The target is an ACB domain-containing protein from Ditrysia.

Target sequence: MSDAEFQKVAEAVRNWKTRPSDNENLAMYSLYKQATIGDVNISAPGLTDVVASAKFKAWSDRKGISKDDAKKQYIDLAAQLSPKYA

Starting binder, a nanobody numbered sequentially along its chain: EVKLVESGGGLVQPGGSLRLSCAASGSISSFDEIGWYRQTPGKQRDLVADIDRPNFMFYGDSVKGRFTISRDNTKNTVYLQMNSLKPEDTAVYYCYGTDSDGEEYWGQGTQVTVSS

The predicted pose of the binder on its target:
């Protein structure tokens, strides 16, 4: 999967006019982190920080997906969501 | 070293609005996360809102629909627009960020008081 296409799509998502739902945001966030960094590299946050915990869990659930596969999945999800939010 | 400086806090009546600003001494484009926590005395800090790279916004449940986070990369500034303020929103609000190495940066805090 071309990194140039991934970067173009990420730039387009950055400029979306309306905010996706929380679950859609978490799906996009976690794929972006997996695509750019790979497997989660931070410690679990405290359980009382609900939003940080949801972000951590979403990224952790992507563990094992290669950067290239995560880029492809990100591009596919962005295409699915773009009609609603772009 | 990046420093974060909050401003815009103050006293406001219930139902009122405030806009907080967080100015960074360096580029905020290098942060993976940047946003706002708040803390009342004797309680843990709560995430209010943040922006994650490339531009994903998350909000705490108690502020959804009332608060809006935004940023201006040309000014290295992050904003929190707080509308329909309630006494429960009274807290010290902290700007925070993390870079790609996982380092955390915190501001000194700005007091917001919602009272008639």
């Amino acid at each position: 999967m071309s990194d140039a296409e991934f970067q173009k799509v990420a730039e387009a998502v950055r400029n979306w006019k309306t905010r996706p739902s929380d679950n859609e945001n978490l799906a996009m966030y976690s794929l972006y982190k997996q695509a750019t960094i790979g497997d989660v590299n931070i410690s679990a946050p405290g359980l009382t920080d609900v939003v940080a915990s949801a972000k951590f869990k979403a990224w952790s659930d992507r563990k094992g997906i290669s950067k290239d596969d995560a880029k492809k999945q990100y591009i596919d999800l962005a295409a699915q969501l773009s009609p609603k939010y772009a | 070293e990046v420093k974060l400086v909050e401003s815009g806090g103050g006293l406001v009546q219930p139902g009122g609005s405030l806009r907080l600003s967080c100015a960074a001494s360096g580029s905020i484009s290098s942060f993976d996360e940047i946003g706002w926590y708040r803390q009342t005395p004797g309680k843990q800090r709560d995430l209010v809102a943040d922006i994650d790279r490339p531009n994903f916004m998350f909000y705490g449940d108690s502020v959804k629909g009332r608060f809006t986070i935004s940023r201006d990369n040309t000014k290295n500034t992050v904003y929190l627009q707080m509308n329909s303020l309630k006494p429960e929103d009274t807290a010290v609000y902290y700007c925070y960020g993390t870079d790609s190495d996982g380092e955390e940066y915190w501001g000194q805090g700005t007091q917001v008081t919602v009272s008639s």

All structures and changes in binding described here are computed predictions, and none has been checked by measurement.

In the starting design, binder P54 in CDR2 rests against target R14 and Y32. What does the edit P54Y do?

Prediction: The variant is a poorer predicted binder, and the starting design remains the running best. No reliable binding pose emerges. Tyrosine is much larger than proline and may not fit between these target side chains.

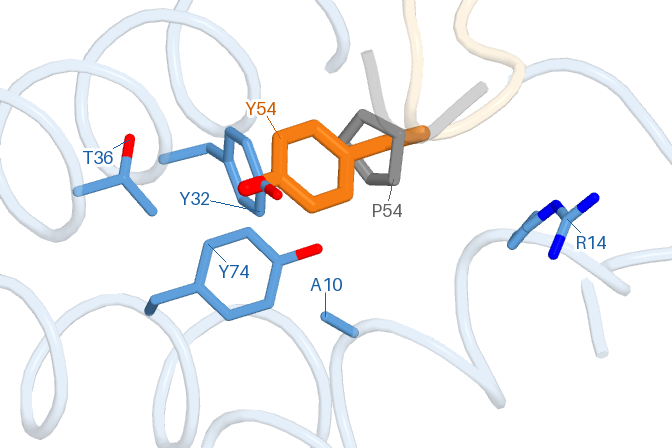
P54Y laid onto the starting pose near target A10, R14 and Y32, with the old side chain gray, the new one orange and target residues blue. These views use one predicted model apiece and draw its polar contacts as dashes; the text counts only contacts that most of the models share.

Binder S100 in CDR3 has no consistent contact with the target. How does S100R fare?

Prediction: It brings a predicted gain and joins the running best. The arginine only grazes target I37 in this model, too little to explain the result, though its length may let it reach a surface that serine cannot.

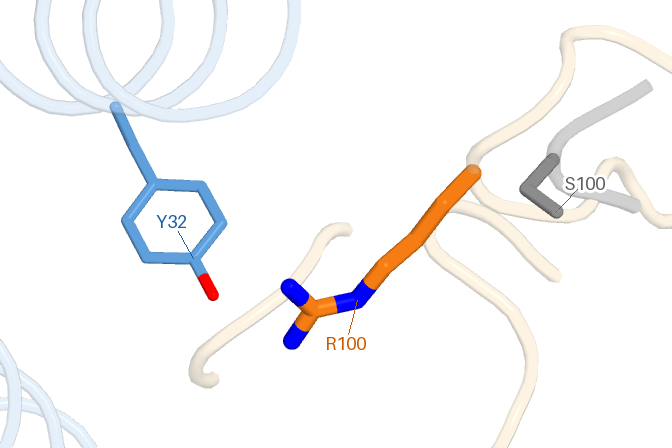
S100R, shown with target Y32.

Binder D52 in CDR2 lies against target Y29 and forms a salt bridge with target K55. What follows from D52Y?

Prediction: A large predicted loss follows, so D52 stays. The model finds no dependable placement for the binder. The edit removes a charge and adds a bulky ring, which probably crowds the space beside target Y29 and K55.

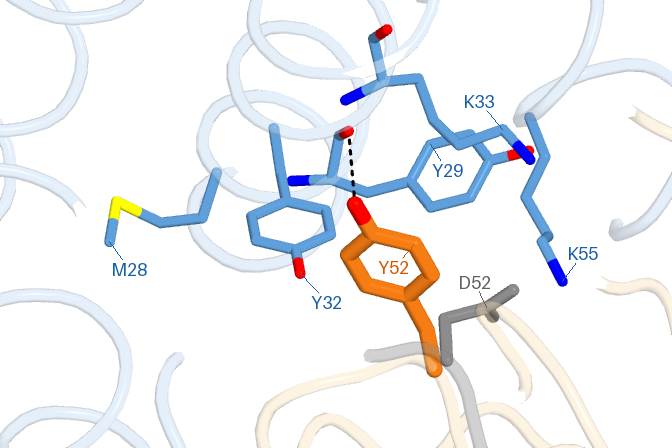
D52Y among target M28, Y29, Y32, K33 and K55.

Binder F56 in CDR2 sits in a largely nonpolar patch made of target V13, N25, M28, Y29, Y32 and Y74. How does F56L compare?

Prediction: The edit is predicted to be harmful and is dropped. The complex has no trustworthy pose. Leucine is hydrophobic too, so the difficulty may be how its branched shape fits the patch.

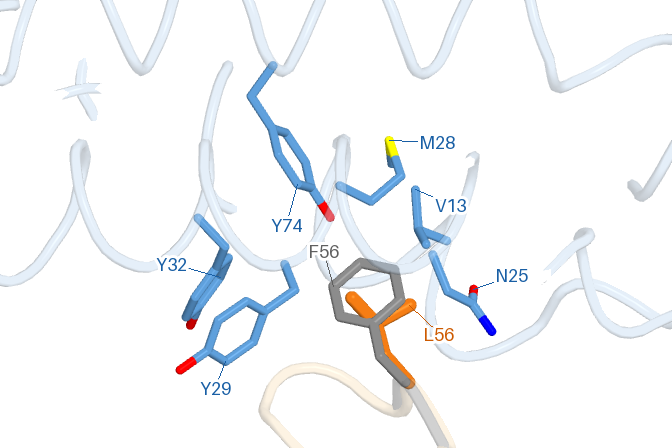
F56L with target V13, N25, M28, Y29, Y32 and Y74.

Binder F58, also in CDR2, presses against target N25, L26, Y29, V51 and K55. What happens with F58I?

Prediction: The variant is a far poorer predicted binder, with no settled pose, and F58 is retained. Isoleucine branches close to the backbone and probably cannot cover the surface that the flat ring spans.

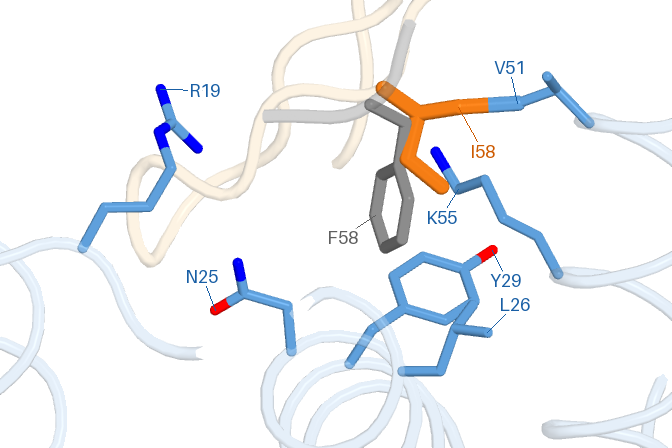
F58I with target N25, L26, Y29, V51 and K55.

The edit F58W puts a larger aromatic side chain where binder F58 meets target N25, L26, Y29, V51 and K55. What is the effect?

Prediction: It is predicted to be very harmful, and the running best is unchanged. Again the binder cannot be placed with confidence. Aromatic character alone seems insufficient, and the double ring may be too big for the site.

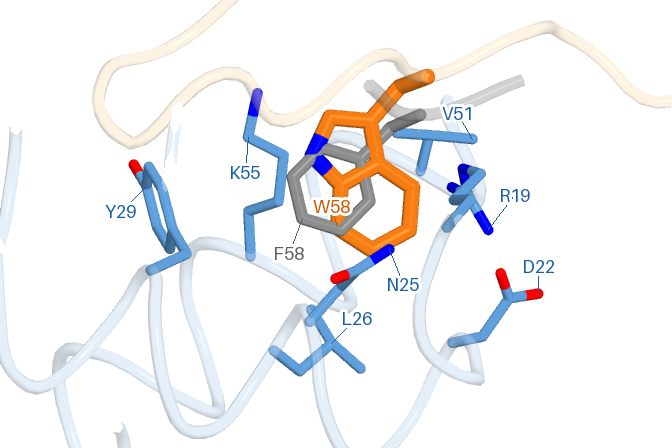
F58W with target D22, N25, L26, Y29, V51 and K55.

Binder F56 touches target V13, N25, M28, Y29, Y32 and Y74. What comes of replacing it through F56M?

Prediction: The variant is a better predicted binder and becomes the running best, now carrying S100R and F56M. Methionine nestles against target N25 and M28. The narrower set of contacts does not explain the gain, but a flexible, unbranched chain may settle here more easily than a rigid ring or a branched leucine.

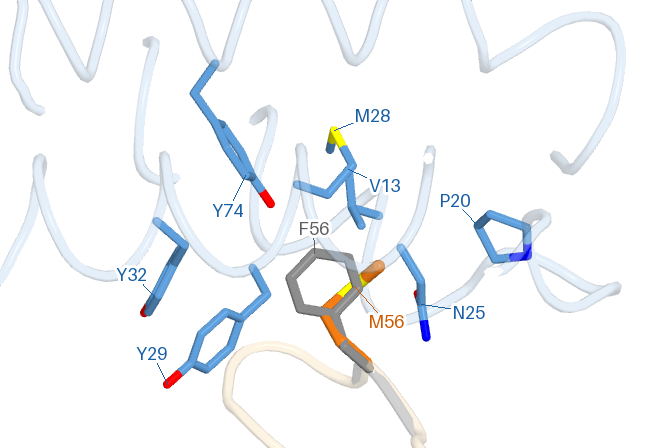
F56M with target V13, P20, N25, M28, Y29 and Y32.

In the running best, binder R100 hydrogen-bonds to the backbone of target T36 and leans on target I37, while its own backbone hydrogen-bonds to target N41. What does R100G do?

Prediction: It causes a large predicted loss, so arginine stays. Glycine keeps no lasting contact with the target. Even the backbone bond disappears, suggesting that the arginine side chain helps hold this part of CDR3 in place.

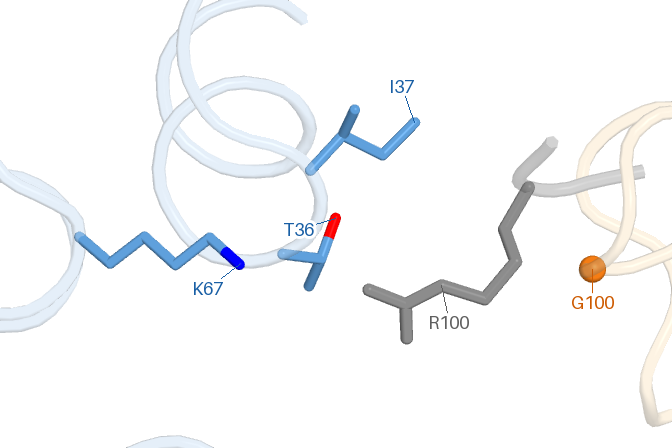
R100G with target T36, I37 and K67.

Binder D52 contacts target Y29 and pairs with the positive charge of target K55. How does D52S turn out?

Prediction: The edit is predicted to be helpful and is carried forward. Serine still touches target Y29 and now hydrogen-bonds to target K55. Binder E33 also gains a hydrogen bond to target Y29 and a salt bridge with target K33. With binder E33 and D50 nearby to balance the lysine, a small neutral side chain may relieve crowding of negative charge. Size, more than lost charge, thus seems the likelier trouble with tyrosine.

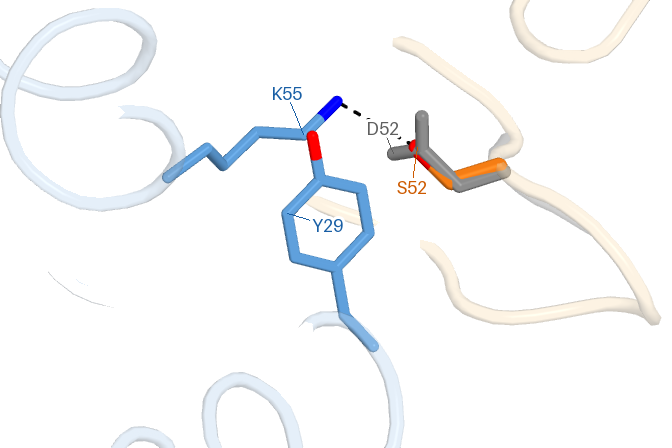
D52S beside target Y29 and K55.

Binder R100 engages target T36, I37 and N41, and lies near the like charge of target K67. What is the result of reversing its charge with R100E?

Prediction: The result is a far poorer predicted binder, and R100 is kept. Glutamate makes no stable contact, even with that lysine. Elsewhere, binder Y59 comes to rest on target R19, and binder P54 leaves target A10. Arginine's reach and its ability to donate a hydrogen bond to the target backbone probably outweigh the nearby repulsion.

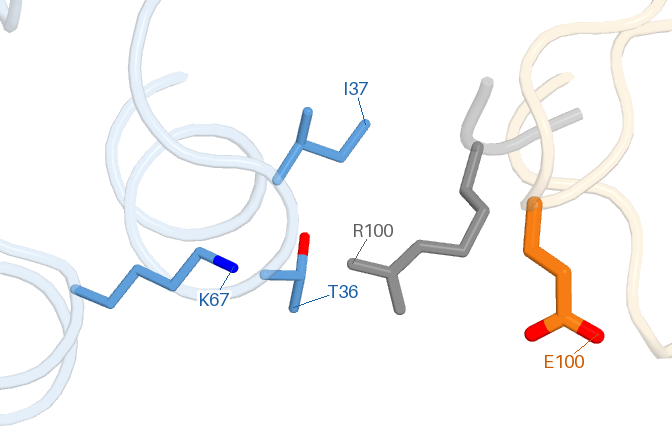
R100E with target T36, I37 and K67.

Binder P54 now lies against target A10, V13, R14 and Y32. Where does P54T leave the design?

Prediction: The edit is predicted to be harmless but no real help, so P54 stays. Threonine keeps only target Y32, and binder S52 loses its contacts with target Y29 and K55. Meanwhile, binder E33 and M56 pick up packing against target Y29, and binder L47 against target A52. These shifts may cancel out, and the position appears to accept a compact substitute more readily than tyrosine.

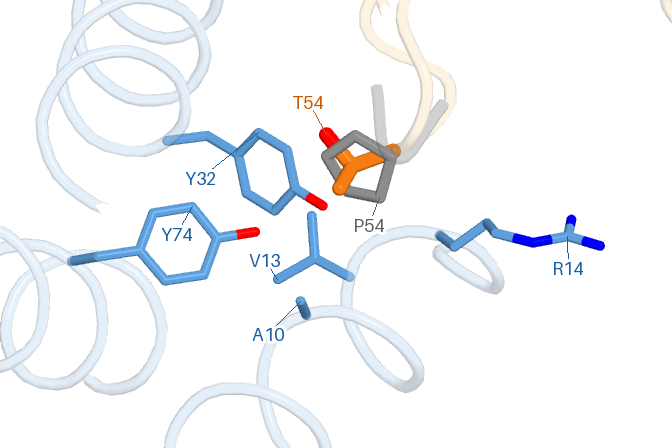
P54T with target A10, V13, R14 and Y32.

Binder M56 contacts target N25 and M28. With S52 now in place, what does a return to phenylalanine, M56F, do?

Prediction: It gives a predicted loss, and methionine remains. The ring touches target V13, N25, M28, Y29 and Y74, but binder R100 loses its packing against target I37. The ring may shift how the nanobody sits, so touching more residues need not mean a better fit.

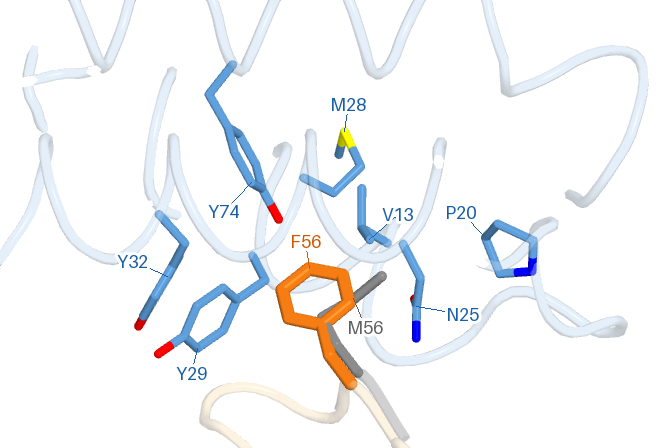
M56F with target V13, N25, M28, Y29 and Y74.

In the running best, binder F58 lies across target N25, L26, Y29 and K55. How does F58H fare?

Prediction: The predicted loss is large, and the edit is discarded. No convincing pose is found. Histidine keeps a flat ring, but it is smaller and more polar, which probably suits target L26 and Y29 poorly.

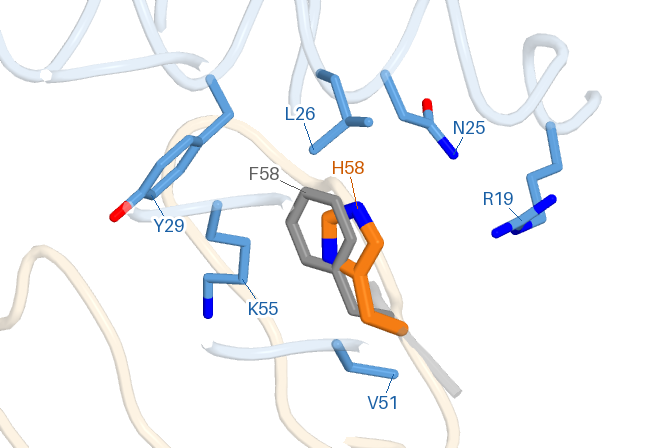
F58H with target N25, L26, Y29, V51 and K55.

Binder Y59 in CDR2 only brushes target R19 and V51. What does Y59P do?

Prediction: It is predicted to be severely harmful, leaving no reliable pose, and Y59 stays. Such light contacts do not account for the damage. Proline restricts the backbone and lacks an amide hydrogen, so it may distort the strand that presents binder F58.

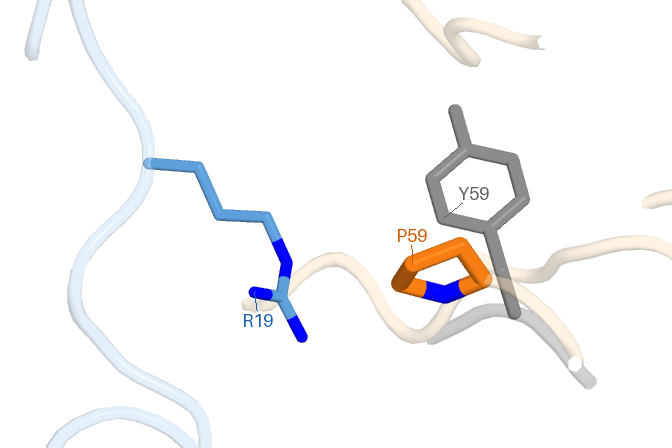
Y59P near target R19.

Binder T98 in CDR3 makes no regular contact with the target. What is the effect of T98L?

Prediction: The variant is a better predicted binder and becomes the running best. Leucine reaches target I42, and binder E33 gains packing against target Y29, although binder Y37 loses its packing against target D49. The longer nonpolar side chain probably helps by covering a hydrophobic loop residue that threonine misses.

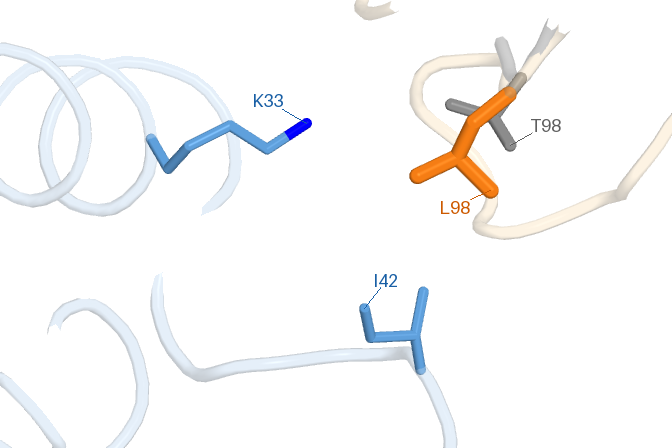
T98L with target K33 and I42.

Binder F58 is bordered by target N25, L26, Y29, V51 and K55. What happens when F58D puts a negative charge near that lysine?

Prediction: A large predicted loss results, and phenylalanine stays. The binder has no dependable pose. Any attraction to target K55 probably cannot make up for removing the ring and placing a charge against nonpolar neighbours.

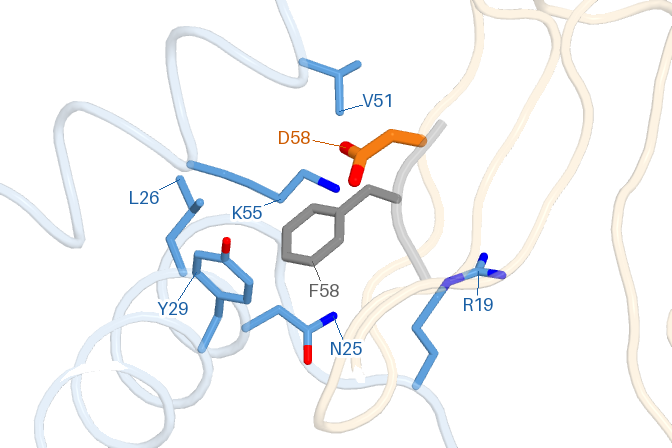
F58D with target N25, L26, Y29, V51 and K55.

Binder F31 in CDR1 has no persistent contact with the target. How does F31L compare?

Prediction: Predicted binding is essentially unchanged, and the running best keeps F31. Leucine makes no steady contact either, which fits a position outside the interface.

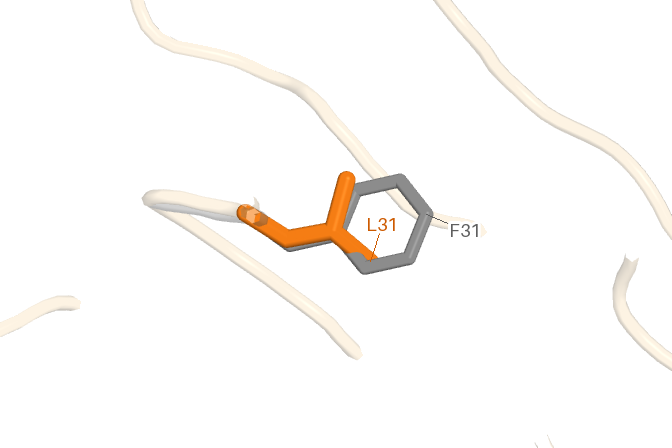
F31L, with no target residue close enough to be drawn.

The best design overall carries D52S, F56M, T98L and S100R. It is a far better predicted binder than the starting design, and its interface is modelled with confidence.

Final sequence: EVKLVESGGGLVQPGGSLRLSCAASGSISSFDEIGWYRQTPGKQRDLVADISRPNMMFYGDSVKGRFTISRDNTKNTVYLQMNSLKPEDTAVYYCYGLDRDGEEYWGQGTQVTVSS

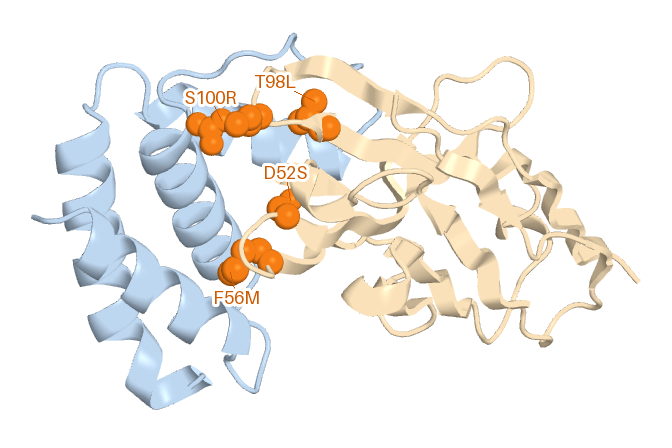
The whole final complex, with the target pale blue, the binder pale orange and the side chains that differ from the start as orange spheres.

The predictions favor an interface centred on the binder's CDR2. Position 58 wants phenylalanine against target N25, L26, Y29, V51 and K55, as isoleucine, tryptophan, histidine and aspartate all bring large predicted losses. Position 56 does best with flexible methionine, which in the final model meets target P20, N25 and M28. Position 52 favors small, polar serine beside target Y29 and K55, and position 54 accepts compact proline or threonine against target Y32.

In CDR3, the predictions favor nonpolar leucine at 98 to reach target I42, and arginine at 100 to engage target T36, I37 and N41. Around these, the model shows acidic binder residues D32, E33 and D50 pairing with target K33 or K55, and binder K64 pairing with target D22, though no trial tests these residues.

The predictions argue against bulky rings at binder positions 52 and 54, leucine or phenylalanine at 56, proline at 59, and glycine or glutamate at 100. They also argue against choosing an acidic side chain merely because a target lysine is close, since fit appears to matter more at positions 52, 58 and 100.